Side-chain substitutions in a minibinder against ribosomal protein bS20

A proline at the start of a helix marks one edge of the site studied here, a largely helical surface on small ribosomal subunit protein bS20 from the PVC group. The sequence used may represent a single domain of that protein.

Target sequence: MPNIKSAEKRARQSIKRRANNRAVLSKVSTQRRKAFEGVVKGADPAAAAKVMAEYVSTLDKAAKRGIIKRNTADRRKARMAQRLASISQ

Starting sequence of the 63-residue minibinder: GEEEEEEEEEIRKIEIAIKTLKKALEEMKKEGNASPSTIEFFEVFIKYLEAQLARLKAKLAQQ

In silico complex, binder last:
Amino acid sequence: MPNIKSAEKRARQSIKRRANNRAVLSKVSTQRRKAFEGVVKGADPAAAAKVMAEYVSTLDKAAKRGIIKRNTADRRKARMAQRLASISQ
Amino acid sequence: GEEEEEEEEEIRKIEIAIKTLKKALEEMKKEGNASPSTIEFFEVFIKYLEAQLARLKAKLAQQ
Repeated sequence: MPNIKSAEKRARQSIKRRANNRAVLSKVSTQRRKAFEGVVKGADPAAAAKVMAEYVSTLDKAAKRGIIKRNTADRRKARMAQRLASISQ
Repeated sequence: GEEEEEEEEEIRKIEIAIKTLKKALEEMKKEGNASPSTIEFFEVFIKYLEAQLARLKAKLAQQ
């Protein structure tokens, strides 16, 4: 039977990859909420700016890795920009 | 009073945030690694923060 250990290695790598992808998607969701809430509450603008920059960085990194589509990352950034514009007026 | 001190500290925090974001944006443009959508987002966000700063400075000046 050829290569059972190789198939087991691929299965473990696939499980690890899926877990990492889910962790990244969870991080994106959490960062999106914290970034917008931080801006809306306005209690600490410097901290809010940092979280916002981290959110965009996480989106860009996820897109480069293929975890999310580039169009999805672009749409998320555009929507956040629109939300910021609507509350500033 | 305490309200004026809180507003002055908020102004300083926003000024620091703007300066930090402008520096990061400039570096992204020079390196050429940032996508156009990322550059556009930060330009909008910086303008948002500048509007907030102007509002707070105007409020403080009228006290």

All structures and binding outcomes below are computed predictions, and experiments could give different results. Each round alters the reference, meaning the best design so far.

Initially, the binder's first helix lies against target Pro45 and Ala46. Its second helix lays aromatic side chains across a nonpolar surface that includes target Val39, Met52, Val56 and Leu84, while binder Ser35, Ser37 and Thr38 form hydrogen bonds with a charged patch made of target Asp60, Asp74 and Lys77.

Round 1 makes the substitution F42L in the second helix, where binder Phe42 rests against target Ala53 and Val56. Predicted binding is improved, and this design becomes the reference. Leu42 retains only the Val56 contact. Elsewhere, binder Ser35 gains hydrogen bonds to target Asp60, and binder Lys13 replaces Glu10 against target Pro45, while binder Ser37 and Val44 lose their packing against target Asp74 and Ala81, respectively. The benefit may come from a small resettling of the whole interface.

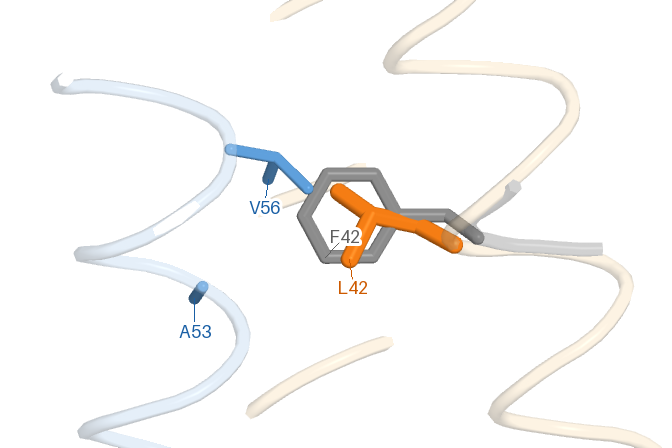
F42L is shown beside target Ala53 and Val56, with the old side chain gray, the new one orange and target residues blue. Only one of the repeated predictions is pictured each time, with dashes for its possible hydrogen bonds; the discussion ignores those that don't recur across predictions.

Round 2 introduces T38R. Binder Thr38 touches target Val56 and hydrogen-bonds to Asp60 and Lys77. Predicted binding is greatly reduced, and the reference keeps threonine. The variant cannot be placed reliably on the target, so its contacts are unknown. A long, positive side chain probably fits poorly where a short hydroxyl group sat next to a target lysine.

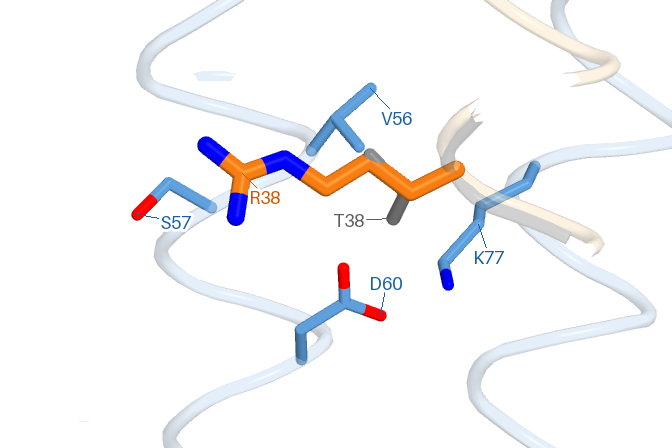
T38R is shown with target Val56, Ser57, Asp60 and Lys77.

In round 3, I14H replaces a first-helix isoleucine that leans on target Pro45. The substitution improves predicted binding and is carried forward with F42L. His14 meets the same proline, and binder Ala17 now reaches it too. A flat imidazole ring may sit against the proline ring better than a branched aliphatic chain does, as aromatic rings often pair well with proline.

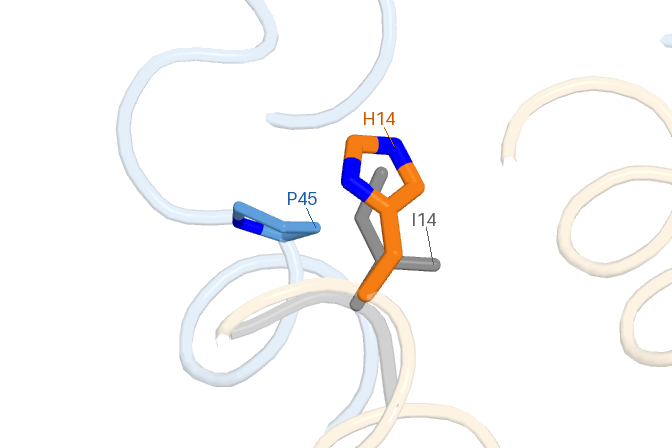
I14H is shown next to target Pro45.

Round 4 tests T38V, again at the binder threonine that contacts target Val56 and bonds to Asp60 and Lys77. The result is a large reduction in predicted binding, and valine is not adopted. No dependable bound arrangement emerges. Because valine has nearly the shape of threonine but carries a methyl in place of the hydroxyl, the result suggests that the hydrogen bonds matter here. Together with T38R, it points to a need for both small size and polarity.

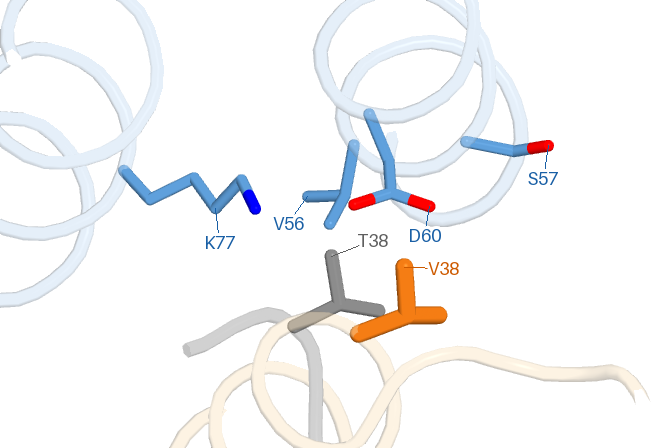
T38V is shown among target Val56, Ser57, Asp60 and Lys77.

Round 5 applies E10L to the first helix, where binder Glu10 only grazes target Gly42. Predicted binding is improved, so the reference now carries E10L/I14H/F42L. Leu10 settles against target Pro45, and binder Arg55 gains a hydrogen bond to the backbone of target Gln89. Leucine plausibly covers the nonpolar proline ring better than glutamate, whose charge favors water.

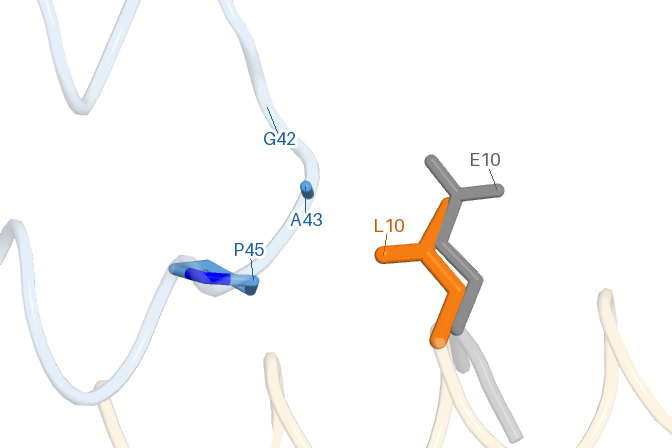
E10L is shown with target Gly42, Ala43 and Pro45.

Round 6 examines Y48I in the second helix. Binder Tyr48 lies against target Val39, Ile87 and Ser88. Predicted binding is essentially unchanged, and tyrosine stays. Ile48 contacts target Leu84 and Ala85 instead, so one set of largely nonpolar contacts appears to compensate for the other.

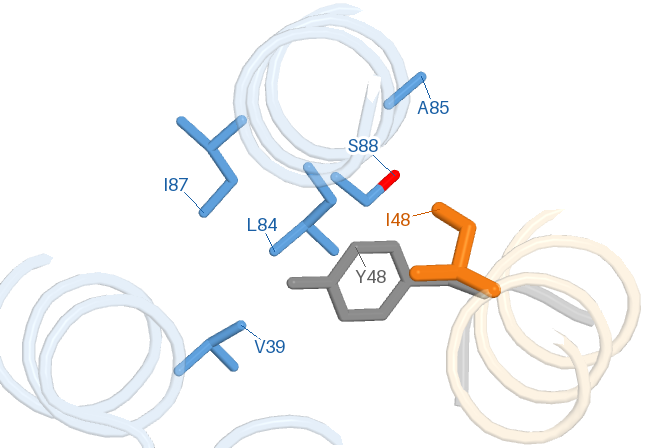
Y48I is shown with target Val39, Leu84, Ala85, Ile87 and Ser88.

In round 7, L42Y replaces a binder leucine that by now makes only marginal contact with target Val56. This leaves predicted binding about the same, and Leu42 is retained. Tyr42 just brushes target Ala53; binder Val44 regains target Ala81, while binder Ser35 loses its hydrogen bonds to target Asp60. Since an aromatic ring is tolerated here, smaller size alone does not explain the earlier gain from F42L.

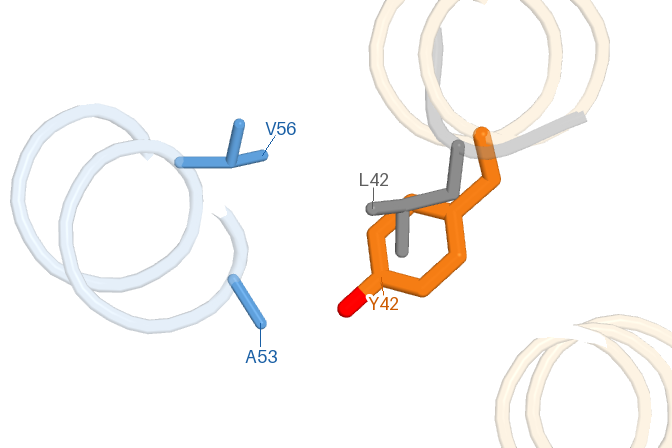
L42Y is shown beside target Ala53 and Val56.

Round 8 reverses a charge with K59E, near the binder's C-terminus, where Lys59 has no persistent target contact. Predicted binding is effectively unchanged, and the reference stands. Glu59 likewise finds no lasting partner, probably because the position lies outside the interface. The bond from binder Arg55 to target Gln89 disappears at no evident cost.

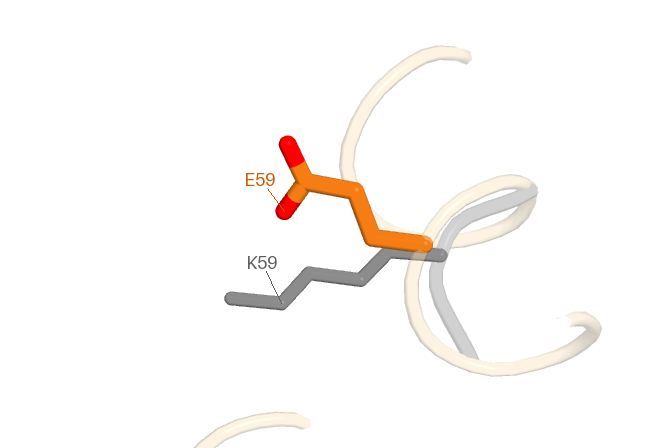
K59E is shown on the binder, with no target residue near enough to draw.

Round 9 makes L10Y at the binder leucine that covers target Pro45. There is no appreciable change in predicted binding, and leucine remains. Tyr10 keeps the proline contact and extends to target Ala43. Either side chain seems able to supply the nonpolar surface that glutamate lacked, with no clear reward for the longer reach.

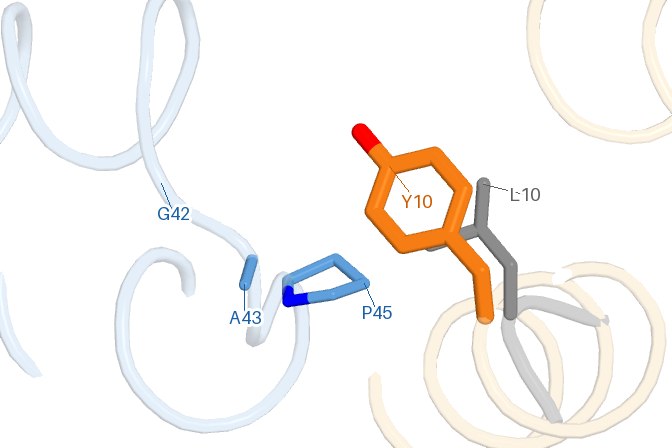
L10Y is shown near target Gly42, Ala43 and Pro45.

Round 10 introduces F45D in the second helix, where binder Phe45 sits among target Val39, Ala49, Met52 and Leu84. Predicted binding is sharply reduced, and the variant is set aside. Of those partners, Asp45 keeps only Leu84. Binder Val44 picks up target Ala81, and binder Arg55 loses its bond to target Gln89. The likely penalties are lost packing and a carboxylate placed in nonpolar surroundings.

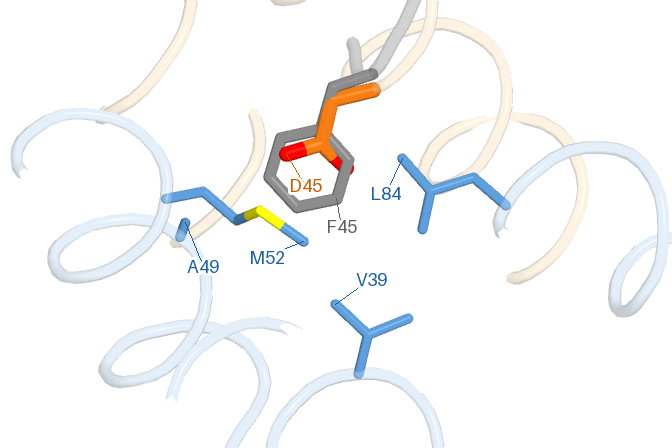
F45D is shown with target Val39, Ala49, Met52 and Leu84.

Round 11 tries F45I, exchanging the same ring between target Val39, Ala49, Met52 and Leu84 for a branched hydrocarbon. It greatly reduces predicted binding, so Phe45 stays. Ile45 reaches only Met52 and Leu84. Although binder Val44 gains target Ala81, binder Ala17 parts from target Ala46, binder Phe41 from target Leu84, and the binder Ser35 backbone from target Asp60. Hydrophobicity alone is apparently insufficient at this position.

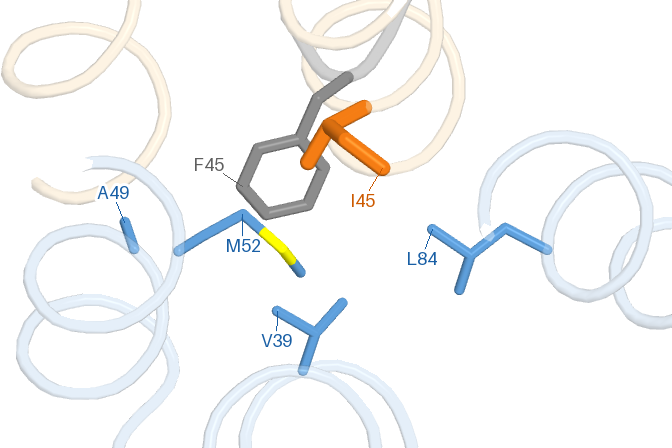
F45I is shown among target Val39, Ala49, Met52 and Leu84.

In round 12, F41N alters binder Phe41, which contacts target Met52, Val56, Lys77, Met80, Ala81 and Leu84. Predicted binding is reduced, and the reference is kept. The binder adopts a different orientation, with Asn41 against target Ala53 and Ser57. A small polar amide presumably cannot replace a ring that bridges the target's helices and helps hold the binder in register.

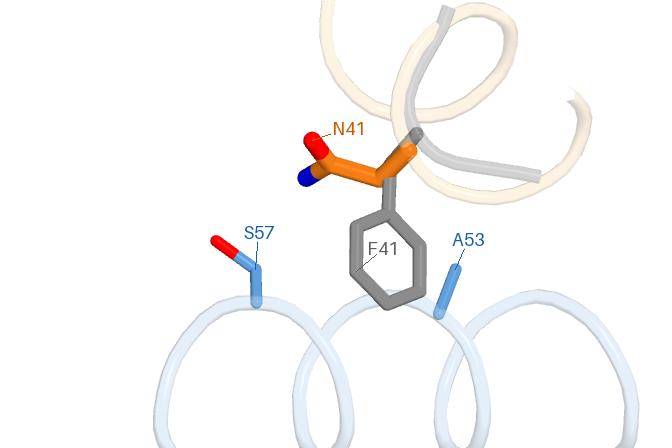
F41N is shown with target Ala53 and Ser57, the old binder superimposed on the new pose.

Round 13 adds a carbon through V44I, at a binder valine that only skims target Ala81. Predicted binding remains much as it was, and valine is retained. Ile44 makes fuller contact with Ala81, while the bond between binder Arg55 and target Gln89 is lost. Extra packing at this spot seems to offer little net benefit.

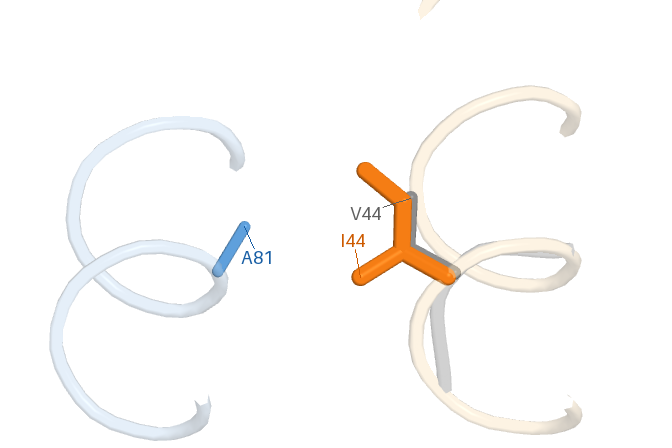
V44I is shown next to target Ala81.

Round 14 places A17H in the first helix, where binder Ala17 lies against target Ala46, beside Pro45. A large reduction in predicted binding follows, and alanine stays. His17 still touches Ala46, and binder Val44 gains target Ala81, but binder Leu21 loses its contact with target Ala49 and binder Ser35 its hydrogen bonds to target Asp60. The larger side chain may prop the proteins apart where alanine allows a close approach.

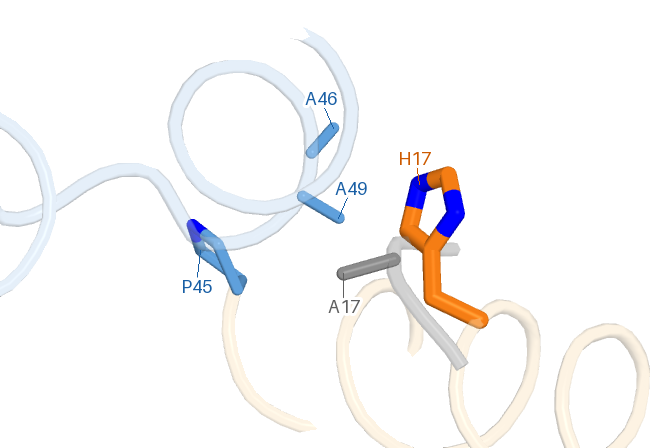
A17H is shown with target Pro45, Ala46 and Ala49.

Round 15 tests Y48W at the binder tyrosine that meets target Val39, Ile87 and Ser88. Predicted binding is practically unchanged, so the substitution is not carried forward. Trp48 contacts target Val39, Leu84 and Ile87 and hydrogen-bonds to the Leu84 backbone. With tyrosine, isoleucine and tryptophan faring alike, this position appears to accept sizeable hydrophobic groups of varied shape.

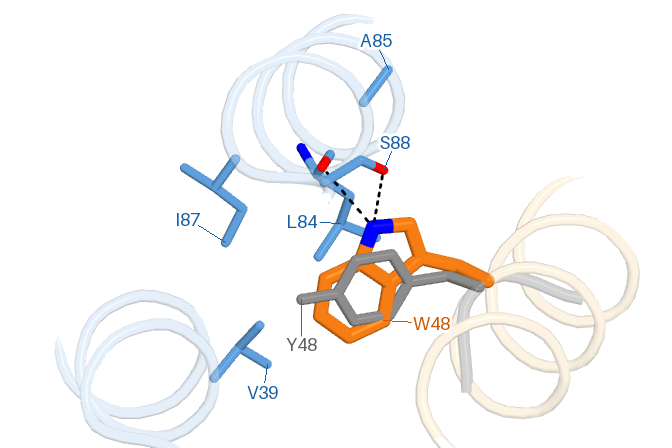
Y48W is shown beside target Val39, Leu84, Ala85, Ile87 and Ser88.

Round 16 makes F45L at the binder phenylalanine surrounded by target Val39, Ala49, Met52 and Leu84. Predicted binding is strongly reduced, and phenylalanine is kept. Leu45 touches only Ala49 and Leu84. Binder Val44 gains target Ala81, but binder Lys13 loses target Pro45, binder Phe41 loses target Lys77, and the binder Ser35 backbone loses target Asp60. Like aspartate and isoleucine, leucine probably lacks the breadth to span this pocket.

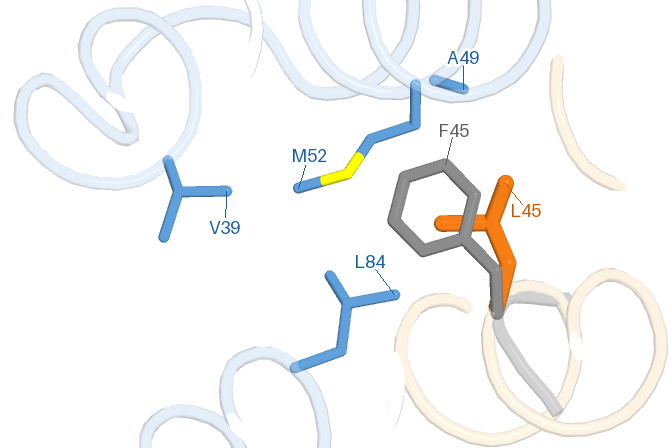
F45L is shown with target Val39, Ala49, Met52 and Leu84.

The best design overall is E10L/I14H/F42L. Its predicted binding is greatly improved over that of the starting design, and its interface is modelled with confidence.

Final sequence: GEEEEEEEELIRKHEIAIKTLKKALEEMKKEGNASPSTIEFLEVFIKYLEAQLARLKAKLAQQ

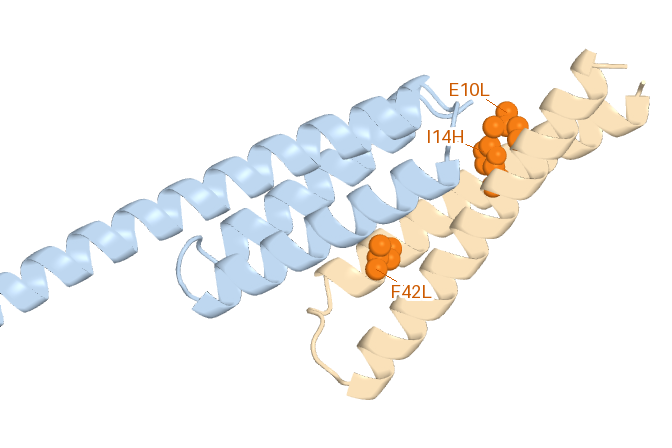
The whole final complex is shown with the target pale blue, the binder pale orange and the side chains changed by E10L/I14H/F42L as orange spheres.

Against this target, the predictions favor an aromatic core on the binder's second helix. Phe41 bridges the surface from target Met52 and Val56 to Met80 and Leu84, and Phe45 spans target Val39, Ala49, Met52 and Leu84. Beside this core they favor a small hydroxyl-bearing residue, binder Thr38, which joins Ser35 and Ser37 in engaging the charged patch of target Asp60, Asp74 and Lys77. Around target Pro45 and Ala46, the preferred binder residues are leucine or tyrosine at position 10, histidine at 14 and a compact alanine at 17.

There is more latitude at the margins. Binder position 42 does better with leucine than phenylalanine yet also accepts tyrosine, 44 takes valine or isoleucine, 48 takes several bulky hydrophobic residues, and 59 tolerates either charge. The changes to avoid, according to the predictions, are removing the hydroxyl or introducing a long charged chain at 38, placing a small polar residue at 41, adding bulk at 17, and replacing the ring at 45 with a smaller side chain, even a hydrophobic one.